The surface that this nanobody covered on its target, a DUF6082 family protein from Streptomyces, was made of helices and neighbouring loops. It was rich in glutamate and aspartate, with arginines and a few hydrophobic side chains among them. No binding was measured here: the complexes were predicted structures, and each outcome was a computed judgement of their interfaces.

Target sequence: MELDETALRRTSLAHQQRMHWELLTRALDDPSLAEVMDPYDKGIPAERRRQFIYANAWYVYLYHVHQAGLVSRDELYAALREYFQSPIFREYWEASRHMRASLDADSAEARMGRMVDGLVEDIDAADTDEWWVVGTPPSD

Starting nanobody: QVQLVESGGGLVQAEGSLRLSCLVSGDNFYYYIKGWYRQAPGKQREFVARIYAYGTTTYADSVRGRFTISKDNSKKTLYLQMGSLQPEDTAVYYCRLKYRRSYWGQGTQVTVSS

Predicted starting complex, target first:
């Protein structure tokens, strides 16, 4: 009985997330629909704003996979590190900063956001792309 | 190809002010993450200030409240307004642009005399 209520709640949340994802994908395919749910500053080019909607969809997906217990905290961090190698993903993070300000500081969403804040700061500080971009590994 | 030219360095007395400029040639100035770094003799290059494409700024603790980073997209120019300068601020100052890779300027010397 107690197991059935928990399982029903998780199943209902999964269906809601799937329905929300389907709505987002329709918005990504049609710029006029994207405008209905586009929360970004209109000073940002429209193509970039659609890219941010797509980036947010990947970010939210990874959050839910972690919350469902399918990836560990270390696996979550590694995936975020890969995502945020993209300059467009880092632009998305800047452009959406004000949207995260209303989160409860103790929430799982806020904790993940602080993890990404630190990651982005580290990536922006790093000067590794010269060697990695141009380099052939040393002979061995 | 992107080229960066710093200017505005020089000799200034303690508590003085300087304004550094970094003129950028090439495309995509708007989207770059833009920053200032400095290197004193015998020390590693250190972060000073950064401005992101959409206006967010960050500062090293040692310069917060004294330095202001800004940009002018139409002039493709990055600025650093330095106030309340101290001898410890003496260094070569470099501008940096980053999108995927970093581009660095040649540096401009700032010397703060006591």
């Amino acid at each position: 009985m107690e197991l059935d209520e928990t399982a029903l709640r998780r199943t209902s949340l999964a269906h809601q997330q799937r329905m929300h994802w389907e709505l987002l994908t329709r918005a990504l395919d049609d710029p006029s629909l994207a405008e209905v749910m586009d929360p970004y500053d209109k000073g940002i080019p429209a193509e970039r704003r659609r890219q941010f909607i797509y980036a947010n969809a990947w970010y939210v997906y990874l959050y839910h996979v972690h919350q469902a217990g399918l990836v560990s905290r270390d696996e979550l961090y590694a995936a975020l590190r890969e995502y945020f190698q993209s300059p467009i993903f880092r632009e998305y993070w800047e452009a959406s900063r004000h949207m995260r300000a209303s989160l409860d500081a103790d929430s799982a969403e806020a904790r993940m956001g602080r993890m990404v804040d630190g990651l982005v700061e580290d990536i922006d500080a790093a000067d590794t792309d010269e060697w990695w971009v141009v380099g052939t590994p040393p002979s061995d | 190809q992107v080229q960066l030219v710093e200017s505005g360095g020089g000799l200034v007395q303690a508590e003085g002010s300087l304004r550094l400029s970094c003129l950028v040639s090439g495309d995509n100035f708007y989207y770059y993450i833009k920053g200032w770094y400095r290197q004193a003799p015998g020390k590693q290059r250190e972060f000073v200030a950064r401005i992101y494409a959409y206006g967010t700024t960050t500062y090293a603790d040692s310069v917060r409240g004294r330095f202001t980073i800004s940009k002018d997209n139409s002039k493709k120019t990055l600025y650093l307004q330095m106030g309340s300068l101290q001898p410890e601020d003496t260094a070569v100052y470099y501008c940096r642009l980053k999108y995927r890779r970093s581009y660095w300027g040649q540096g401009t010397q700032v010397t703060v005399s006591s």

Residues were numbered sequentially along each chain, not by an antibody convention. At the start, the binder's CDR2 lay mainly against the target's Glu91 and Glu94, its CDR1 touched Arg48 and Glu91, and its CDR3 reached Pro87 and the acidic stretch from Asp124 to Asp129. Each variant was compared with the baseline, the best design up to that point.

## Variant 1: Thr56→Leu

The binder's Thr56, in CDR2, rested against the target's Glu94 and hydrogen bonded to it through both side chain and backbone. With leucine there, predicted affinity fell, and the complex could not be modelled reliably. Leucine is bulkier and has no hydroxyl, which probably made it a poor neighbour for a carboxylate.

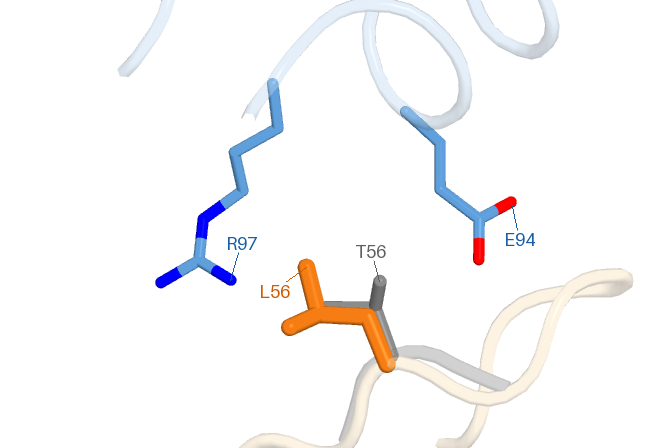
Thr56→Leu laid onto the earlier pose near Glu94 and Arg97, with the old side chain gray, the new one orange and target residues blue. In every panel, a dashed line is a polar contact in that particular model; some don't hold up in repeat predictions, and the text doesn't count them.

## Variant 2: Thr56→Ser

Serine kept the hydroxyl that Thr56 offered to the target's Glu94 but dropped the methyl group. This variant was predicted to bind worse, and its placement was uncertain. A hydroxyl alone was apparently insufficient; threonine's branch may have added packing or held the hydroxyl in position.

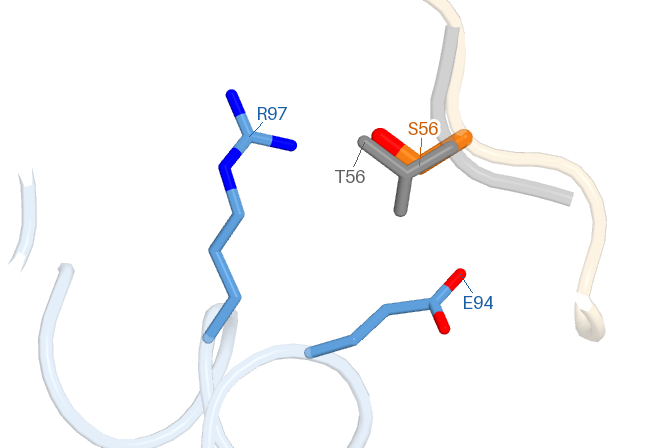
Thr56→Ser superimposed on the earlier pose, with target Glu94 and Arg97.

## Variant 3: Tyr54→Met

Tyr54, also in CDR2, lay against the target's Ile44, Phe52, Glu91 and Glu94, hydrogen bonding to Glu91 by its side chain and to Glu94 by its backbone. The change to methionine was expected to hurt. No dependable pose emerged, but a flexible chain presumably could not replace a flat ring with a polar tip.

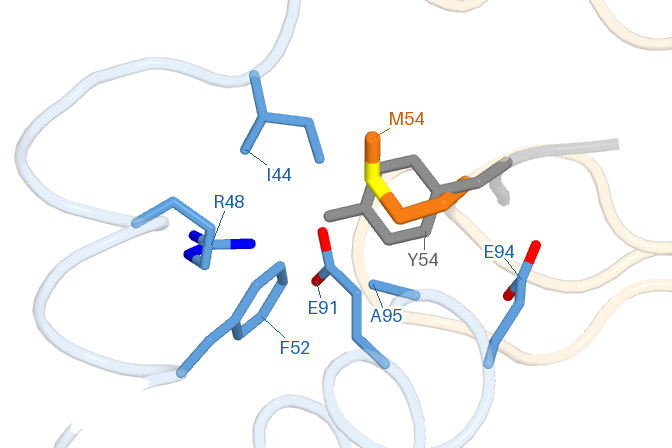
Tyr54→Met among target Ile44, Arg48, Phe52, Glu91, Glu94 and Ala95.

## Variant 4: Ala53→Asn

The neighbouring CDR2 residue, Ala53, only grazed the target's Glu94. Asparagine ranked lower and left the binder's position in doubt. With no trustworthy contacts to inspect, the cause remained unclear.

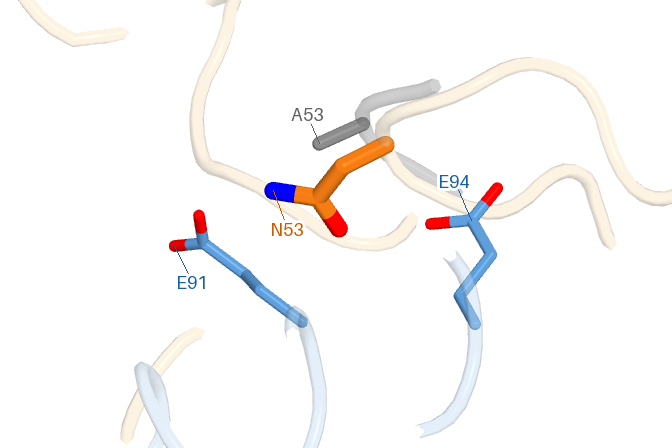
Ala53→Asn beside target Glu91 and Glu94.

## Variant 5: Ala53→Thr

Threonine put a short, branched side chain in place of the same alanine, at the edge of the target's Glu94. Predicted affinity rose, and this variant became the baseline. Residue 53 now hydrogen bonded to Glu94 through its backbone, which suggested that threonine helped by settling the loop against the helix.

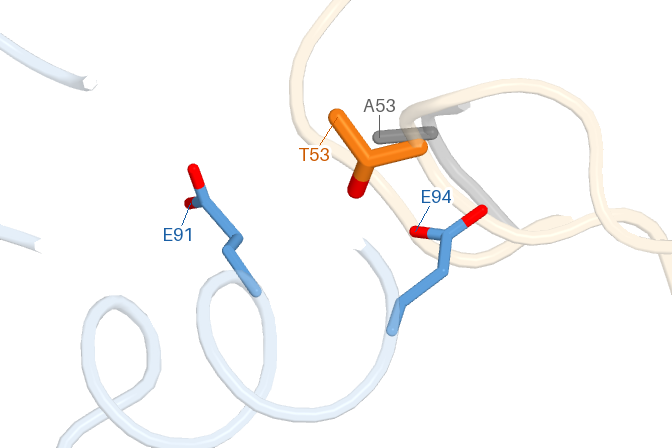
Ala53→Thr with target Glu91 and Glu94.

## Variant 6: Arg101→Lys

In CDR3, Arg101 made a backbone hydrogen bond to the target's Asp129. Lysine left predicted affinity essentially unchanged and was not adopted. It made no lasting contact, and a hydrogen bond from the binder's Trp104 to the target's Asp127 also disappeared. These interactions seemed to contribute little in this pose.

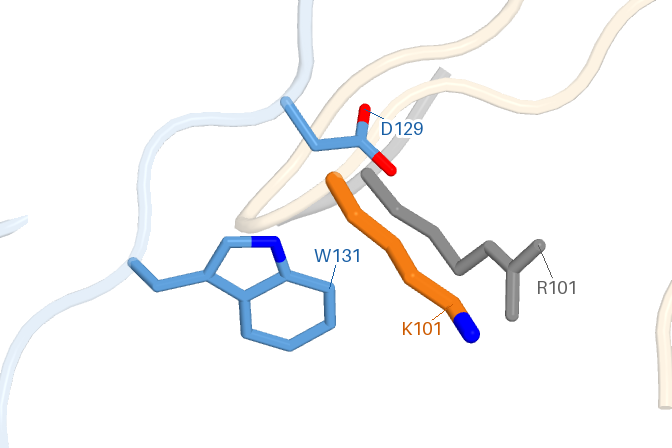
Arg101→Lys near target Asp129 and Trp131.

## Variant 7: Arg100→Tyr

Arg100, in CDR3, leaned on the target's Pro87. The change to tyrosine was predicted to be tolerated, though it offered no gain and the baseline stood. The ring leaned on the same proline, so a positive charge appeared unnecessary here.

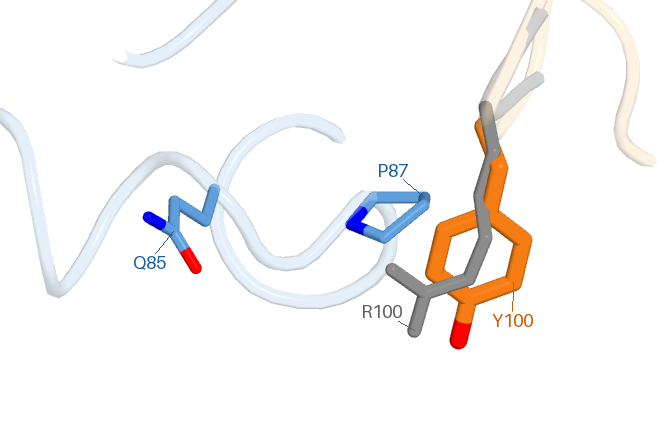
Arg100→Tyr next to target Gln85 and Pro87.

## Variant 8: Thr56→Ala

Alanine removed both the hydroxyl and the methyl group from Thr56, which sat against the target's Glu94. Predicted affinity fell sharply, and the model gave no reliable arrangement of the chains. Together with the serine result, this suggested that both groups mattered.

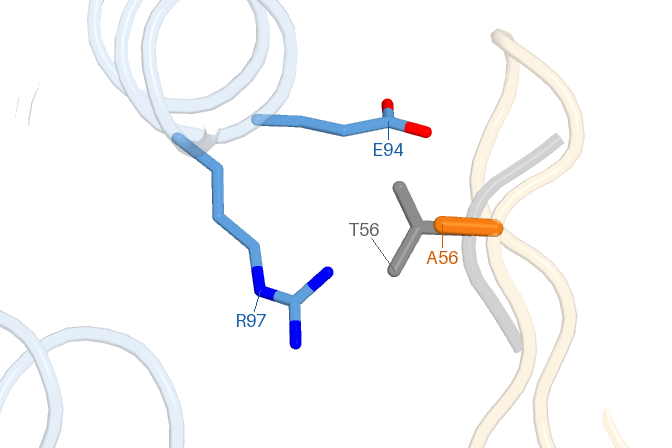
Thr56→Ala overlaid on the earlier pose, with target Glu94 and Arg97.

## Variant 9: Tyr54→Asn

In the current baseline, Tyr54 touched the target's Ala95 as well as Ile44, Phe52, Glu91 and Glu94, and still hydrogen bonded to the glutamates. Asparagine was predicted to be severely damaging, with no convincing pose. It can form hydrogen bonds, but probably lacked the reach and the broad nonpolar face needed to cover this patch.

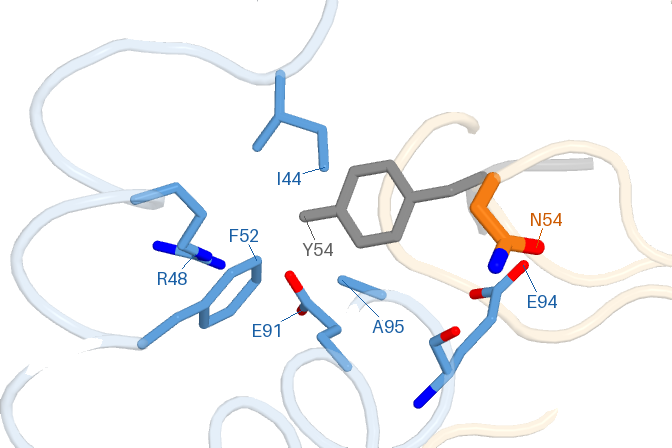
Tyr54→Asn laid onto the earlier pose, among target Ile44, Arg48, Phe52, Glu91, Glu94 and Ala95.

## Variant 10: Tyr99→Glu

Tyr99, in CDR3, lay on the target's Pro87, hydrogen bonded to Arg48 and Glu91, and made a backbone hydrogen bond to Arg90. The glutamate variant ranked lower and could not be placed with confidence. Despite the nearby arginines, a carboxylate probably fitted poorly, since it gave up the ring and could not donate a hydrogen bond to Glu91.

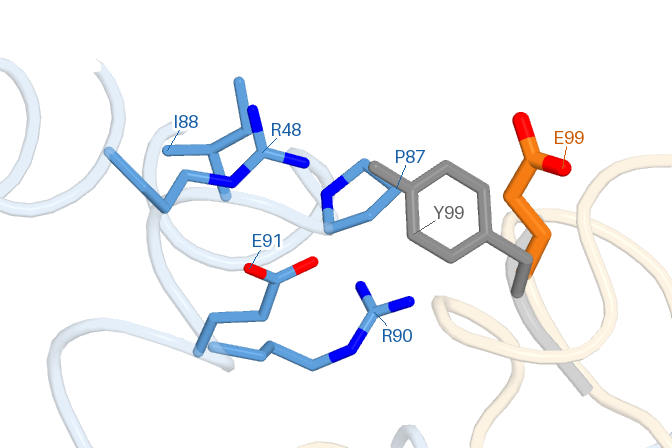
Tyr99→Glu with target Arg48, Pro87, Ile88, Arg90 and Glu91.

## Variant 11: Arg100→Asn

Asparagine shortened and neutralized the side chain with which Arg100 met the target's Pro87. The ranking hardly moved, and arginine was retained. Asn100 merely brushed Gln85, Pro87, Arg90 and Asp129. With such different residues performing alike, the position seemed to carry little of the interface.

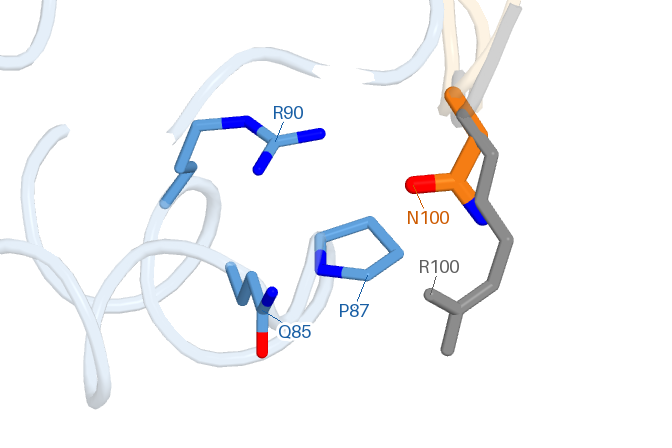
Arg100→Asn near target Gln85, Pro87 and Arg90.

## Variant 12: Tyr99→Phe

Phenylalanine preserved the ring that Tyr99 laid on the target's Pro87 but removed the hydroxyl that bonded to Arg48 and Glu91. The variant was predicted to bind far worse, and its pose was unreliable. The hydroxyl was therefore probably central, as it can both accept a hydrogen bond from arginine and donate one to glutamate.

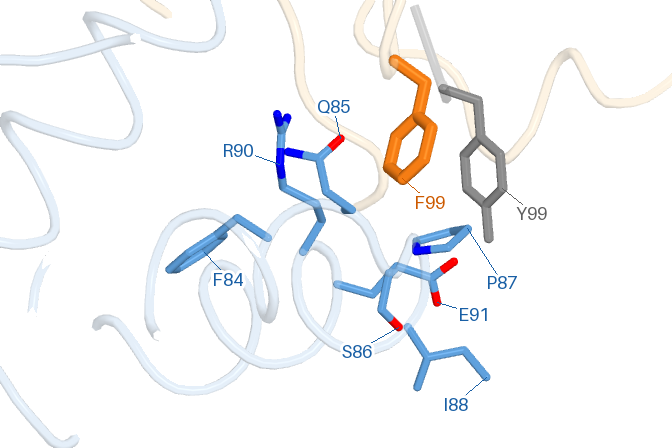
Tyr99→Phe beside target Phe84, Gln85, Ser86, Pro87, Ile88, Arg90 and Glu91.

## Variant 13: Thr56→Glu

Here a long acidic side chain replaced Thr56, the hydrogen bonding partner of the target's Glu94. The change was expected to hurt. Glu56 kept the backbone bond, touched Glu94 and Arg97, and formed a salt bridge with Arg97, but it also brought its negative charge close to Glu94. Repulsion and the missing hydroxyl likely outweighed the new ion pair.

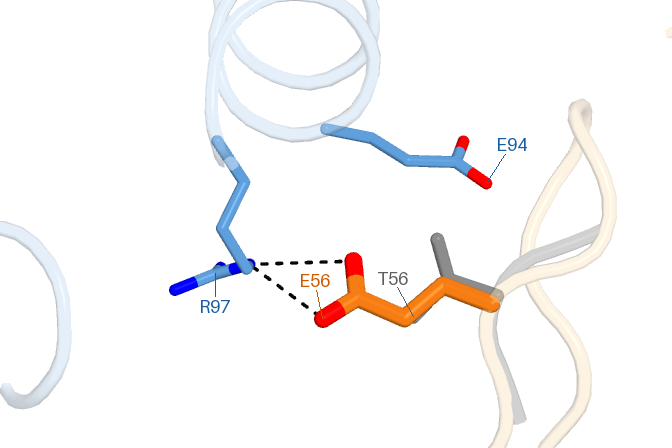
Thr56→Glu with target Glu94 and Arg97.

## Variant 14: Tyr31→Leu

In CDR1, Tyr31 rested on the target's Arg48 and Glu91. Predicted affinity fell with leucine, which scarcely reached either residue. The binder's Tyr99 also lost its hydrogen bond to Arg48, so the ring at position 31 may have helped hold that arginine in place.

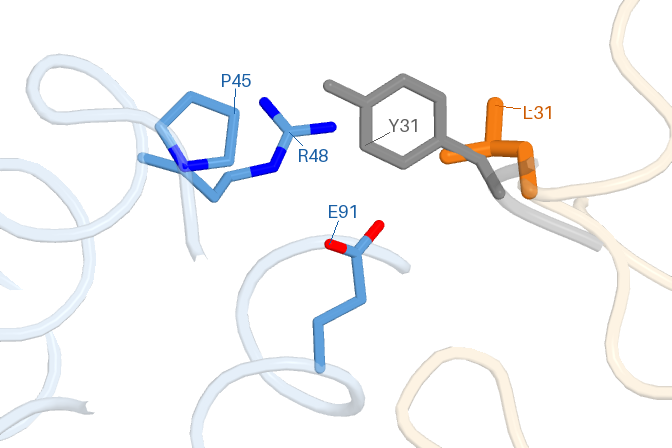
Tyr31→Leu near target Pro45, Arg48 and Glu91.

## Variant 15: Tyr31→Val

Valine offered a still shorter replacement for the Tyr31 ring that covered the target's Arg48 and Glu91. It ranked below the baseline. Val31 had no persistent target contact, and the bond between Tyr99 and Arg48 was again lost. Hydrophobicity without the ring's reach seemed inadequate.

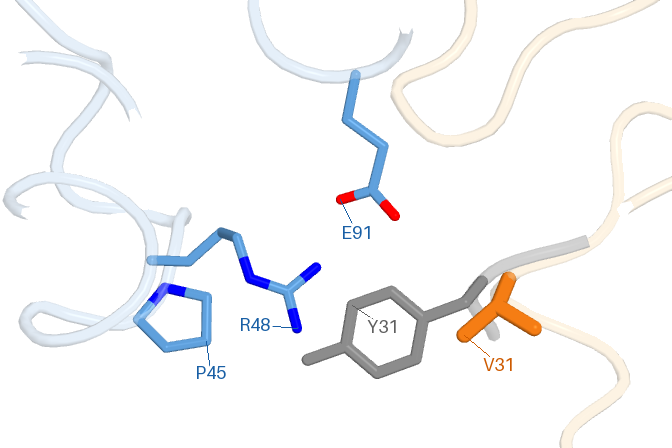
Tyr31→Val with target Pro45, Arg48 and Glu91.

## Variant 16: Tyr30→Asp

Tyr30, in CDR1, made only glancing contact with the target's Gly43 and Pro45. With aspartate, predicted affinity rose markedly, and the variant became the baseline, carrying Thr53 with it.

Asp30 itself had no stable contact with the target, but the binder shifted. Its Tyr31 left Arg48 and Glu91 for Pro87, its Ile33 settled on Pro87 and Arg90, and its Tyr52 lost a hydrogen bond to Asp124. The gain probably came from this new seating, although the contacts did not reveal why aspartate favored it.

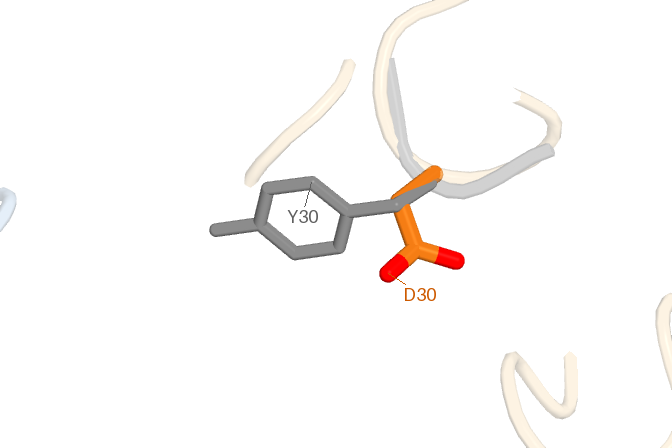
Tyr30→Asp with the old binder laid onto the new pose and no target residue close enough to be drawn.

## Variant 17: Thr53→Pro

In the shifted pose, the backbone of Thr53 hydrogen bonded to the target's Glu91. Proline was predicted to be advantageous and was carried forward. Pro53 sat against the target's Pro87 in place of that bond, and the binder's Arg100 gained contact with Asp129. A compact ring probably suited this nonpolar spot and may also have stiffened CDR2.

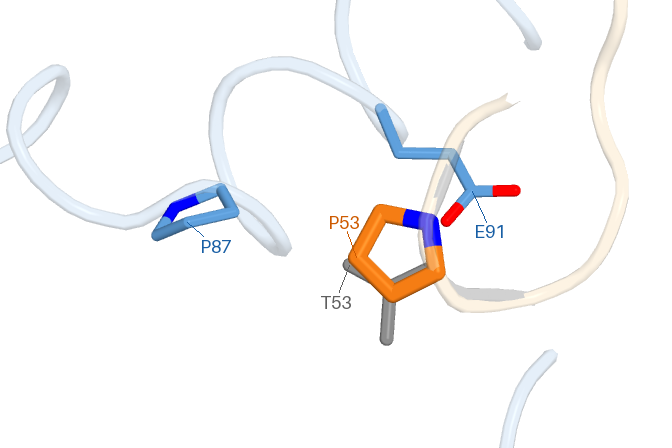
Thr53→Pro beside target Pro87 and Glu91.

## Variant 18: Pro53→Arg

Arginine placed a long, charged side chain where the binder's Pro53 met the target's Pro87. The variant ranked much lower. The backbone hydrogen bond to Glu91 returned, but the packing against Pro87 was lost and no salt bridge formed. Compact, conformationally restricted residues appeared to suit this position best.

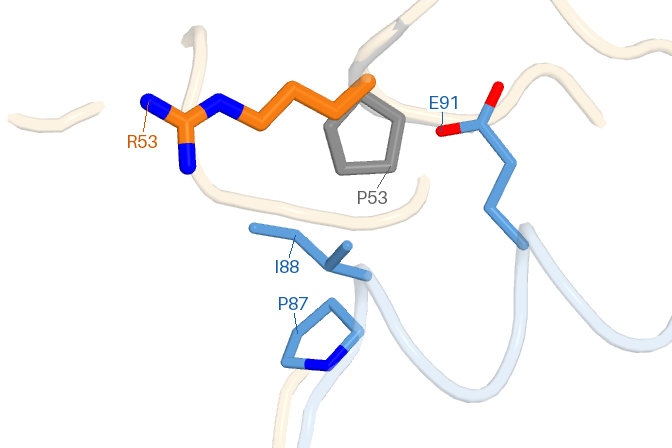
Pro53→Arg with target Pro87, Ile88 and Glu91.

## The resulting design and its interface

The best design was variant 17, which differed from the start by Tyr30→Asp + Ala53→Pro, the latter reached by way of threonine. It was predicted to bind far better than the starting nanobody, and its interface was modelled with confidence.

Final nanobody: QVQLVESGGGLVQAEGSLRLSCLVSGDNFDYYIKGWYRQAPGKQREFVARIYPYGTTTYADSVRGRFTISKDNSKKTLYLQMGSLQPEDTAVYYCRLKYRRSYWGQGTQVTVSS

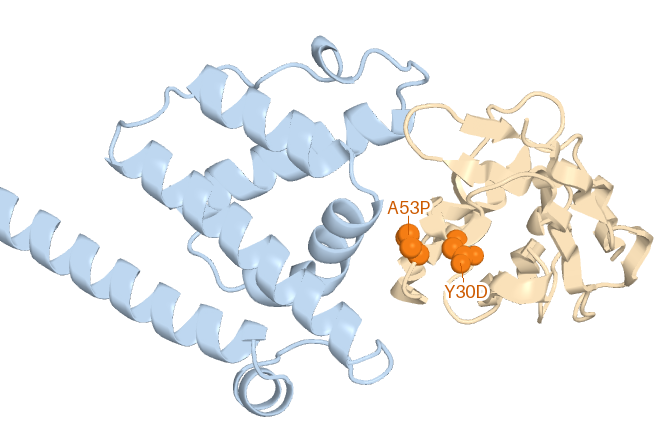
The whole final complex, with the target pale blue, the binder pale orange and side chains that differ from the start as orange spheres.

The predictions favored a binder that covered the target's Pro87 with nonpolar surface, supplied here by Tyr31, Ile33, Pro53 and Tyr99. They also favored neutral hydrogen bond donors at the target's Glu91, which engaged the backbone of binder residues 54 to 56 and the hydroxyl of Thr56. The binder's Tyr54 lay among Arg48, Gln51, Phe52, Ile88 and Glu91 and hydrogen bonded to Gln51, while its Tyr52, Thr56 and Thr58 covered Glu94.

The target's acidic stretch was met by basic side chains. The binder's Arg50 and Arg96 formed salt bridges with Asp124, Lys98 bonded to the backbone of Ile123 and Ala126, and Arg101 paired with Asp127 and Asp129. None of these residues was varied in the final pose.

The preferred side chains were tyrosine at binder positions 31, 54 and 99, threonine at 56, proline at 53 and, for its apparent effect on the pose, aspartate at 30. Positions 100 and 101 tolerated the changes tried. The evidence for 31, 54, 56 and 99 to 101 came from before the shift, however, and might not transfer fully. Within that limit, the predictions argued against trading the tyrosines at 31 and 54 for nonaromatic residues, removing the hydroxyl of Tyr99, placing an acid beside the target's Glu94, or putting a long charged side chain at position 53.